# Computational notebook: a minibinder for a bacterial histidine kinase

The target was a bacterial histidine kinase; the sequence used may be one domain of it.

Target sequence: MKMRKILKRVLLIDDNEADNFIHKIFIQKHGGVEETVAVTSGQKALDYLSSNQTGSYPRPELIFLDINMPRMNGWEFLEEYKKLDDEQKGGVVVVMLTTSLNPDDKKMADGDGNVTEFMNKPLNIEKFQSVLEKYFPDRLD

Starting binder sequence: SEEEEEEEEELYKLLYVLFSAIIDEVEELLSSSSSSSSEESPDELNVLLYRLARRIFDAAMKKAEEAQQ

A model of the two together, with the target as the first chain:
């Protein structure tokens, strides 16, 4: 049976290399993503999103964003992300990840127009599939 | 150095294959043992695997860095 790629590109933003490593394994075992890119800081994510080396921006369709990062936390990243051009960010689904549920963070995520969902770590195959079912249902046909 | 970067990249790849295989084996054991599955939720086991993978990854990378000094 031919494996169908549902998304072209997913971006993982997390200062913890081990979290990026594990989440990348789960996403790749799912098999629905052509390319998973992992960066270890908000600034590196902005640099990646802003790059136009091939004549087009990478425009990941789905971003997993850690909240607690040094220097530029997830919320500070979102403030800079909002300043990007529509060509750099159009139509992207942003899922924030946390190690523990904080009611204040959940309320902030629910109130932020650029945040699609708020989830606990770890991201695994089942959680990833649920994100696809919820936000990309037209691609699962 | 370039040699050290190559060694770290090879370590990363080996860890990736190892953990991918560990996850496969755990999933196989869970599907073949219903009594184990019924006593522990799959989400709890996934959290344990995540914590284990984090600890092993960090320890392996730290030991590789120490070996390069």
């Amino acid at each position: 049976m031919k494996m169908r790629k549902i998304l072209k590109r997913v971006l993982l933003i997390d200062d913890n290399e081990a979290d990026n490593f594990i989440h990348k394994i789960f996403i790749q075992k799912h098999g629905g993503v052509e390319e998973t890119v992992a960066v270890t800081s908000g600034q590196k994510a902005l640099d990646y999103l802003s790059s136009n080396q091939t004549g087009s921006y990478p425009r990941p369709e789905l971003i997993f964003l850690d909240i607690n990062m040094p220097r530029m936390n997830g919320w500070e990243f979102l403030e800079e992300y909002k300043k990007l051009d529509d060509e750099q960010k159009g139509g992207v689904v942003v899922v924030m990840l946390t190690t523990s549920l904080n009611p204040d963070d959940k309320k902030m995520a629910d109130g932020d127009g650029n945040v699609t969902e708020f989830m606990n770590k770890p991201l695994n195959i089942e959680k990833f599939q649920s994100v696809l079912e919820k936000y990309f249902p037209d691609r699962l046909d | 150095s370039e040699e050290e970067e190559e060694e770290e990249e090879e370590l990363y790849k080996l860890l990736y294959v190892l953990f991918s295989a560990i996850i496969d084996e755990v999933e196989e054991l869970l599907s073949s043992s219903s009594s184990s599955s019924s006593e522990e939720s799959p989400d709890e086991l996934n959290v344990l695997l995540y914590r284990l993978a984090r600890r092993i990854f960090d320890a392996a990378m730290k030991k590789a860095e120490e070996a390069q000094q």

No laboratory measurements were made: the structures and the binding outcomes below are all computed predictions.

## Trial 1: D43L + Y50I

Consider D43L + Y50I, which was predicted to worsen binding by a large margin. Both positions lie on the binder's helix 2. In the starting design, Y50 hydrogen-bonded to target D19 and packed against D19, I22 and P122, while D43 only grazed N124. The model gave no reliable placement for the variant. Isoleucine has neither an aromatic ring nor a hydroxyl, which may have mattered, though the pair was not separated. The baseline kept D43 and Y50.

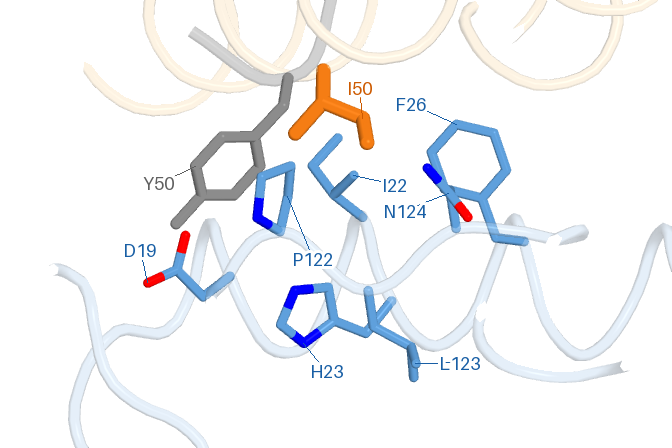
Close-up of Y50I, with the old side chain in gray, the new one in orange and target residues including D19, I22 and P122 in blue. Dashes in these pictures mark polar contacts in a single prediction; the discussion ignores those that don't recur across predictions.

## Trial 2: Y50R + F57L

The short version for Y50R + F57L: likely much worse binding. F57, also on helix 2, had packed on target E17, A18 and F21; Y50 had its contacts with D19, I22 and P122. Neither new side chain could be placed with confidence. Arginine's charge could in principle have suited D19, but it probably made a poor substitute for a ring beside I22 and P122. The baseline was unchanged.

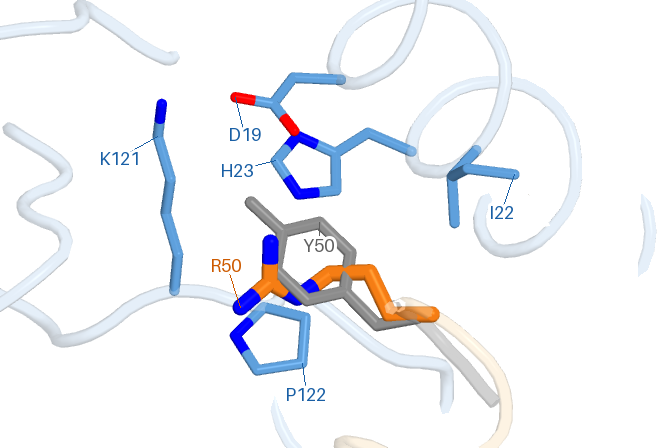
Close-up of Y50R, laid onto the earlier design's pose, with target residues D19, I22, H23, K121 and P122.

## Trial 3: N46Y + Y50E + D58F

Predicted affinity for the target after N46Y + Y50E + D58F: greatly reduced. All three sites are on helix 2. N46 had lightly touched target P122 and N124, and D58 had brushed A18; Y50 held the larger contact. The variant's pose was too uncertain to read. A plausible contributor was E50, which would bring a negative charge towards D19, itself negative. None of the three was carried forward.

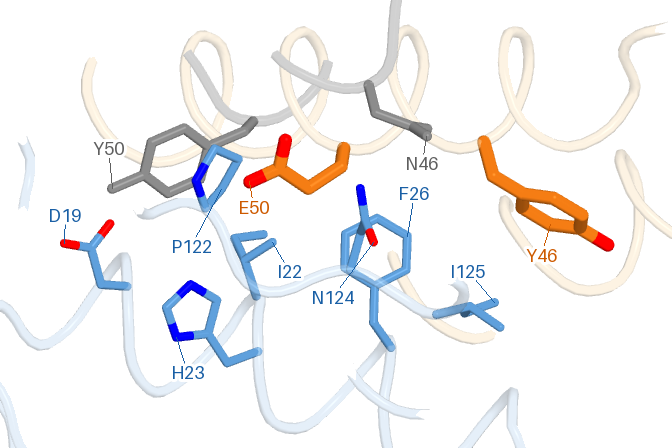
Close-up of Y50E and N46Y, with target residues including D19, I22, P122 and N124.

## Trial 4: Y12F + D43S + R54Y

In comparison to the baseline, the binder carrying Y12F + D43S + R54Y showed a large predicted loss of affinity for the target. Y12, on helix 1, had packed on target F21. R54, on helix 2, had packed on A18 and D19 and formed a salt bridge with D19. No dependable pose emerged. Tyrosine cannot replace arginine's positive charge, so losing the D19 salt bridge may have been part of the cost. The baseline stood.

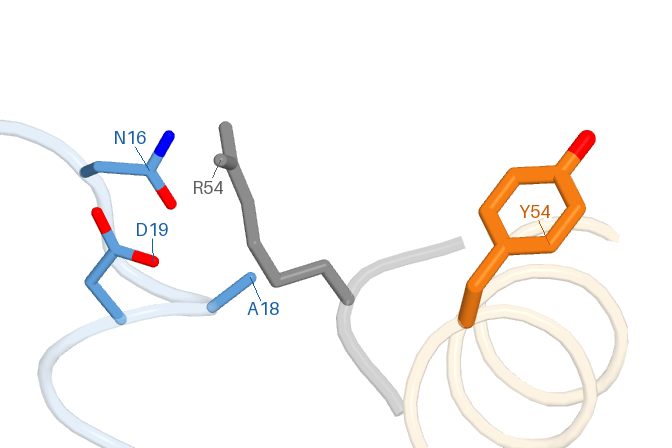
Close-up of R54Y, laid onto the earlier design's pose, with target residues N16, A18 and D19.

## Trial 5: D24Y + E27D

The D24Y + E27D variant's affinity probably sank below that of the baseline. Both residues sit on helix 1. D24 had formed a salt bridge with target K29, whereas E27 had made only slight contact with I125. The new contacts could not be resolved. Tyrosine lacks the negative charge that paired with K29, a likely but unisolated reason. D24 and E27 were retained.

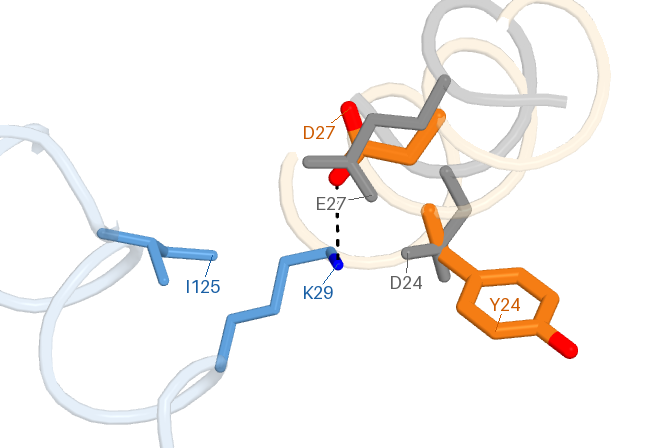
Close-up of E27D and D24Y, with target residues K29 and I125.

## Trial 6: Y12F + E27A + V47T + D58P

Now, when it came to Y12F + E27A + V47T + D58P, predicted binding to the target got much worse. Y12 had packed on target F21 and V47, on helix 2, on P122; E27 and D58 had been marginal. The model offered no trustworthy arrangement. Proline tends to disrupt helices, so D58P is a reasonable suspect, but four simultaneous changes cannot be told apart. All were dropped.

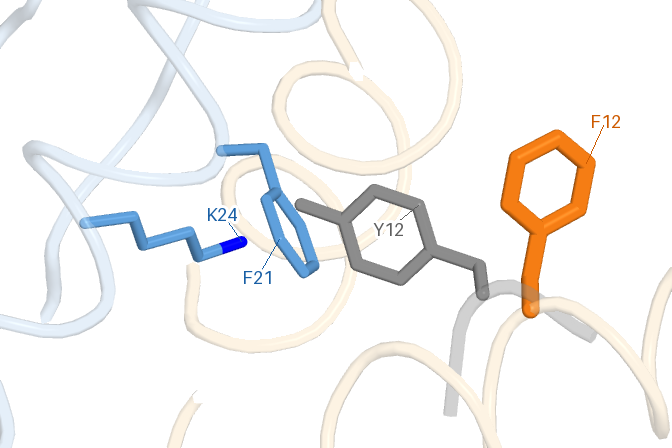
Close-up of Y12F, laid onto the earlier design's pose, with target residues F21 and K24.

## Trial 7: S20N + F57M + D58K

Consider S20N + F57M + D58K, which was predicted to worsen binding substantially. S20, on helix 1, had hydrogen-bonded to target K29 through both its backbone and its side chain. F57 had packed on E17, A18 and F21. The variant's interface remained unresolved. Methionine is greasy but not aromatic, which may have weakened the match to F21, though the contacts cannot settle it. The baseline still carried S20, F57 and D58.

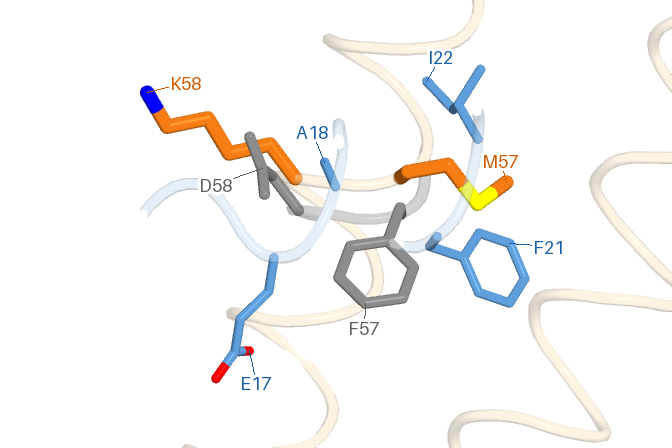
Close-up of F57M and D58K, with target residues E17, A18, F21 and I22.

## Trial 8: E8R + Y50F

The short version for E8R + Y50F: likely better binding. E8, on helix 1, had no steady partner; R8 formed a salt bridge with target E17. At position 50 the hydrogen bond to D19 disappeared, but F50 packed on D19, I22, H23, K121 and P122. Y12 also gained a hydrogen bond to E17, while S20 lost its backbone hydrogen bond to K29. The new opposite-charge pair and broader aromatic packing plausibly outweighed the losses. R8 and F50 entered the baseline.

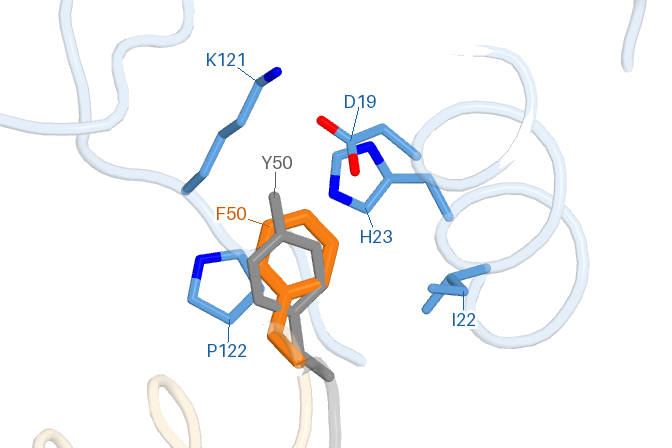
Close-up of Y50F, with target residues D19, I22, H23, K121 and P122.

## Trial 9: D24W + R54L

Predicted affinity for the target after D24W + R54L: greatly reduced. In the baseline, D24 paired with target K29 and R54 with D19, although R54 also lay near the like-charged K121. The variant had no settled pose. Both substitutions replaced a charged side chain with an uncharged one, so two salt bridges were probably forfeited together. D24 and R54 stayed.

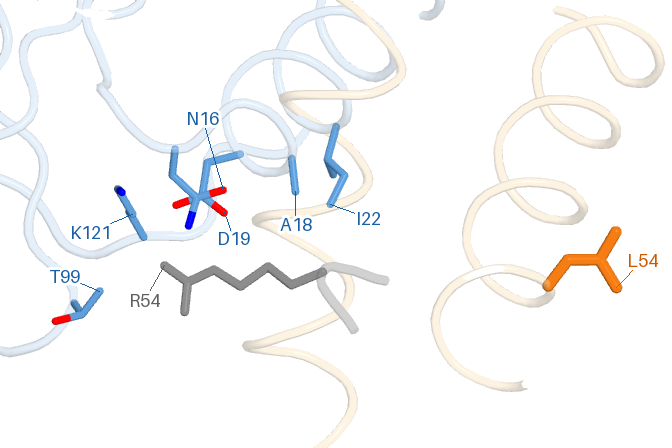
Close-up of R54L, laid onto the earlier design's pose, with target residues including A18, D19 and K121.

## Trial 10: Y12L + Y16H + P42R

In comparison to the baseline, the binder carrying Y12L + Y16H + P42R showed a predicted gain in affinity for the target. On helix 1, L12 kept the packing on target F21 but gave up contact with E17; H16 kept I25 and the hydrogen bond to Q28 but left F21. On helix 2, P42 had touched nothing steadily, and R42 formed a salt bridge with E126. That added charge pair may explain the gain. All three substitutions joined the baseline.

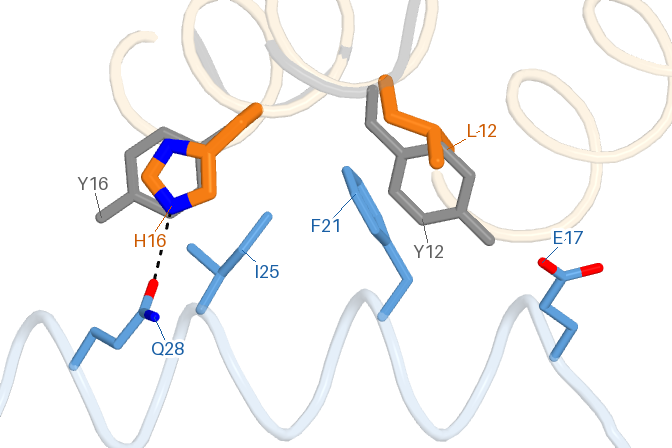
Close-up of Y16H and Y12L, with target residues E17, F21, I25 and Q28.

## Trial 11: E10A + S37L + V47T + E66R

The E10A + S37L + V47T + E66R variant's affinity probably rose above that of the baseline. Positions 10 (helix 1), 37 (loop) and 66 (helix 2) had no steady target contact before or after. T47 touched K121 and P122 only lightly, and the R42 salt bridge with E126 was lost. The contacts therefore do not explain the improvement. All four substitutions were carried forward.

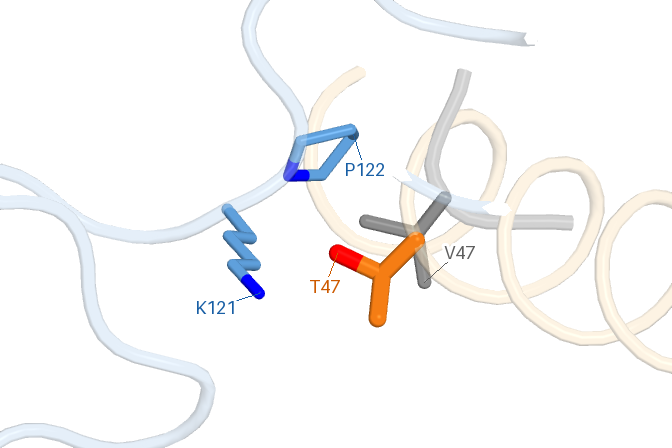
Close-up of V47T, with target residues K121 and P122.

## Trial 12: S31D + D43N

Now, when it came to S31D + D43N, predicted binding to the target stayed about where it was. S31 lies on helix 1 and D43 on helix 2. In this baseline neither touched the target steadily, and neither replacement did so. The absence of contact on both sides fits the flat result. S31 and D43 were kept.

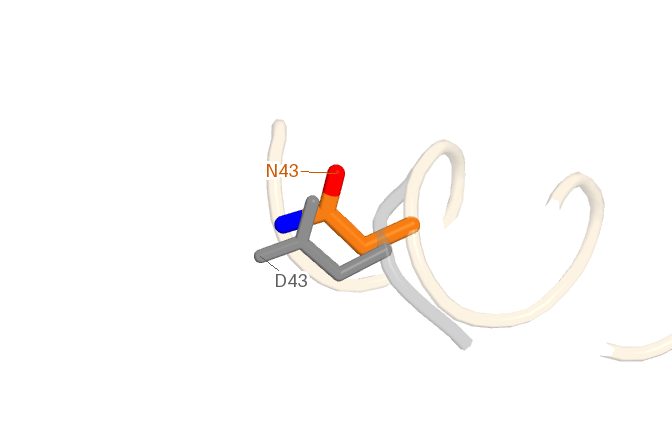
Close-up of D43N, where no target residue is close enough to be drawn.

## Trial 13: L15K + R54Y

Consider L15K + R54Y, which was predicted to worsen binding. L15, on helix 1, had packed on target F21; K15 scarcely reached it. Y54 packed on E17, A18 and F21 but lost the salt bridge with D19. The whole pose shifted, and R8 lost its pairing with E17. Placing a charged lysine where a greasy side chain had met F21 was probably unfavorable. The baseline kept L15 and R54.

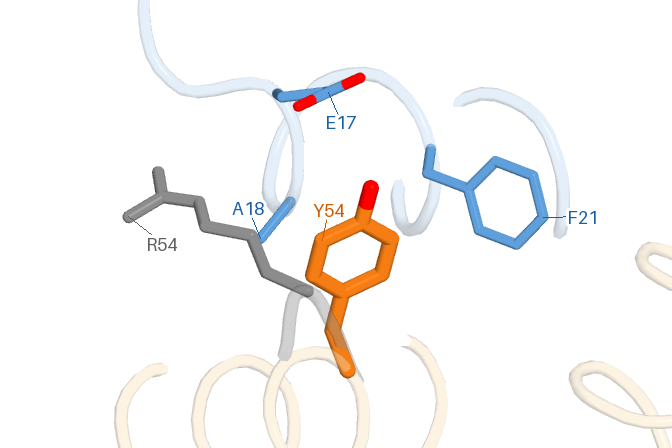
Close-up of R54Y, with the old binder laid onto the new pose and target residues E17, A18 and F21.

## Trial 14: R54V + F57V

The short version for R54V + F57V: likely worse binding. V54 still packed on target A18 and D19, but without the salt bridge to D19. V57 met A18, F21 and I22 and no longer E17, while F19 lost its packing on F21 and I25. Valine offers neither arginine's charge nor phenylalanine's ring, so both changes may have contributed. Neither was adopted.

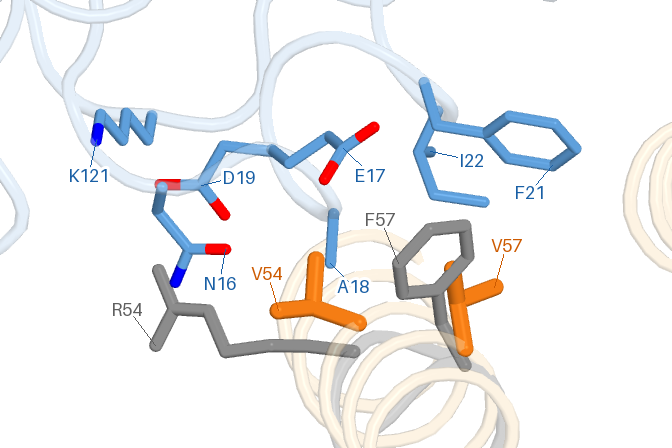
Close-up of R54V and F57V, with target residues including E17, A18, D19 and F21.

## Trial 15: N46L + A53M

Predicted affinity for the target after N46L + A53M: improved. Both sites are on helix 2. L46 touched target P122 and N124 as lightly as N46 had. A53 had packed on I22, and M53 reached both I22 and F26. The R42 salt bridge with E126 also returned. Methionine's longer, greasy side chain probably helped by covering more nonpolar surface. L46 and M53 entered the baseline.

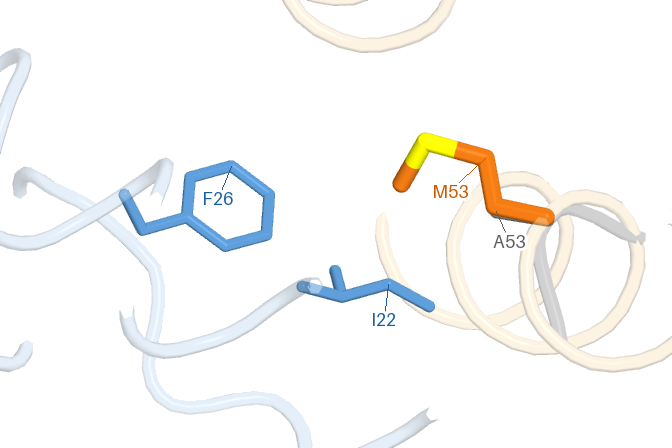
Close-up of A53M, with target residues I22 and F26.

## Trial 16: D24E + D43Y

In comparison to the baseline, the binder carrying D24E + D43Y showed a predicted loss of affinity for the target. E24 preserved the salt bridge with target K29, but S20 lost both hydrogen bonds to that lysine. D43 had by now formed a salt bridge with K127; Y43 only skimmed N120, K121 and K127. Losing a negative charge near K127 is one likely cause. D24 and D43 remained.

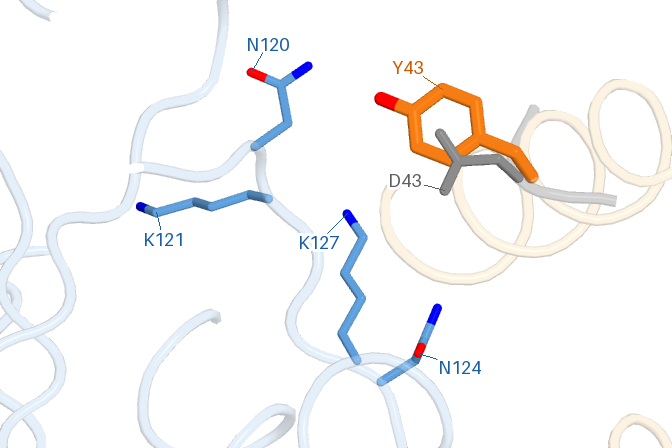
Close-up of D43Y, with target residues N120, K121, N124 and K127.

## Trial 17: F19G + L46I

The F19G + L46I variant's affinity probably sank far below that of the baseline. F19, on helix 1, had packed on target F21, I22 and I25; G19 barely met I25. I46 packed more firmly on P122 and N124, yet salt bridges from R42 and D43 disappeared. Glycine has no side chain to fill phenylalanine's place, the likeliest source of the loss. F19 and L46 were retained.

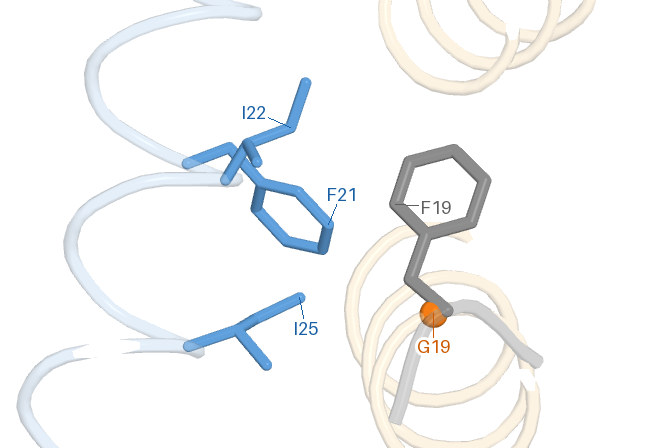
Close-up of F19G, with target residues F21, I22 and I25.

## Trial 18: L14E + E27M + R54K

Now, when it came to L14E + E27M + R54K, predicted binding to the target stayed about level. L14, on helix 1, had no steady contact, nor did E14; M27 touched target I125 as faintly as E27 had. K54 kept the salt bridge with D19 and packed on A18, D19 and I22. Retaining the positive charge plausibly preserved position 54's role. The baseline was left as it was.

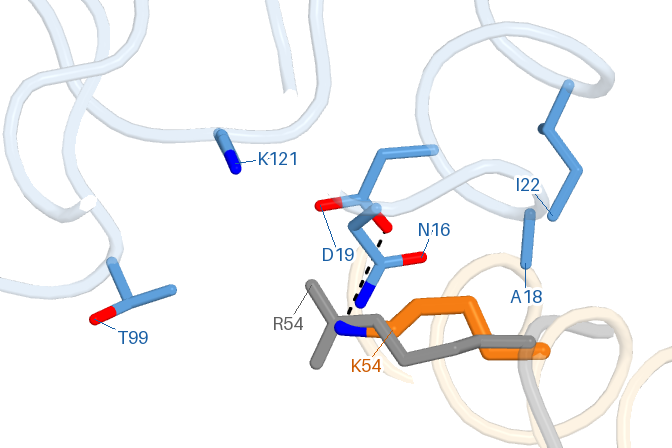
Close-up of R54K, with target residues including A18, D19, I22 and K121.

## The final design

The best design was the one reached in trial 15, predicted to bind far better than the starting binder.

Final binder sequence: SEEEEEEREALLKLLHVLFSAIIDEVEELLSSSSSSLSEESRDELLTLLFRLMRRIFDAAMKKAERAQQ

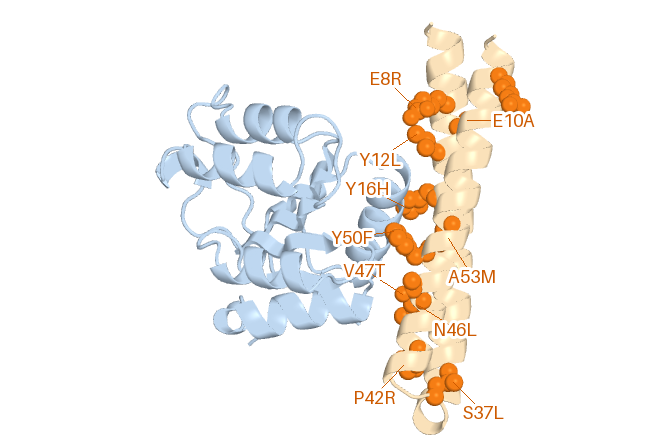
The whole final complex, with the target in pale blue, the binder in pale orange and the side chains that differ from the start as orange spheres.

## What this target wants from a binder

The predictions favor a greasy core flanked by matched charges. Position 50 appears to want an aromatic ring against target I22 and P122: phenylalanine arrived with a gain, while isoleucine, arginine and glutamate all came in losing combinations. F19 and F57 seem best left aromatic, and L15 greasy, around target F21. Position 12 accepted leucine, and M53 suits I22 and F26.

Around that core, position 54 favors a positive charge facing target D19; lysine held level, whereas tyrosine, leucine and valine accompanied losses. D24 pairs with K29, and even glutamate there came with a loss, though alongside D43Y. R8 towards E17, R42 towards E126 and D43 towards K127 look useful, but were never tested alone.

The predictions advise against removing the ring at 50, the bulk at 19 or the charge at 54. Changes at position 58 appeared only in sharply losing sets, so caution there is sensible, not proven. Since most substitutions came in groups, these are leanings rather than rules.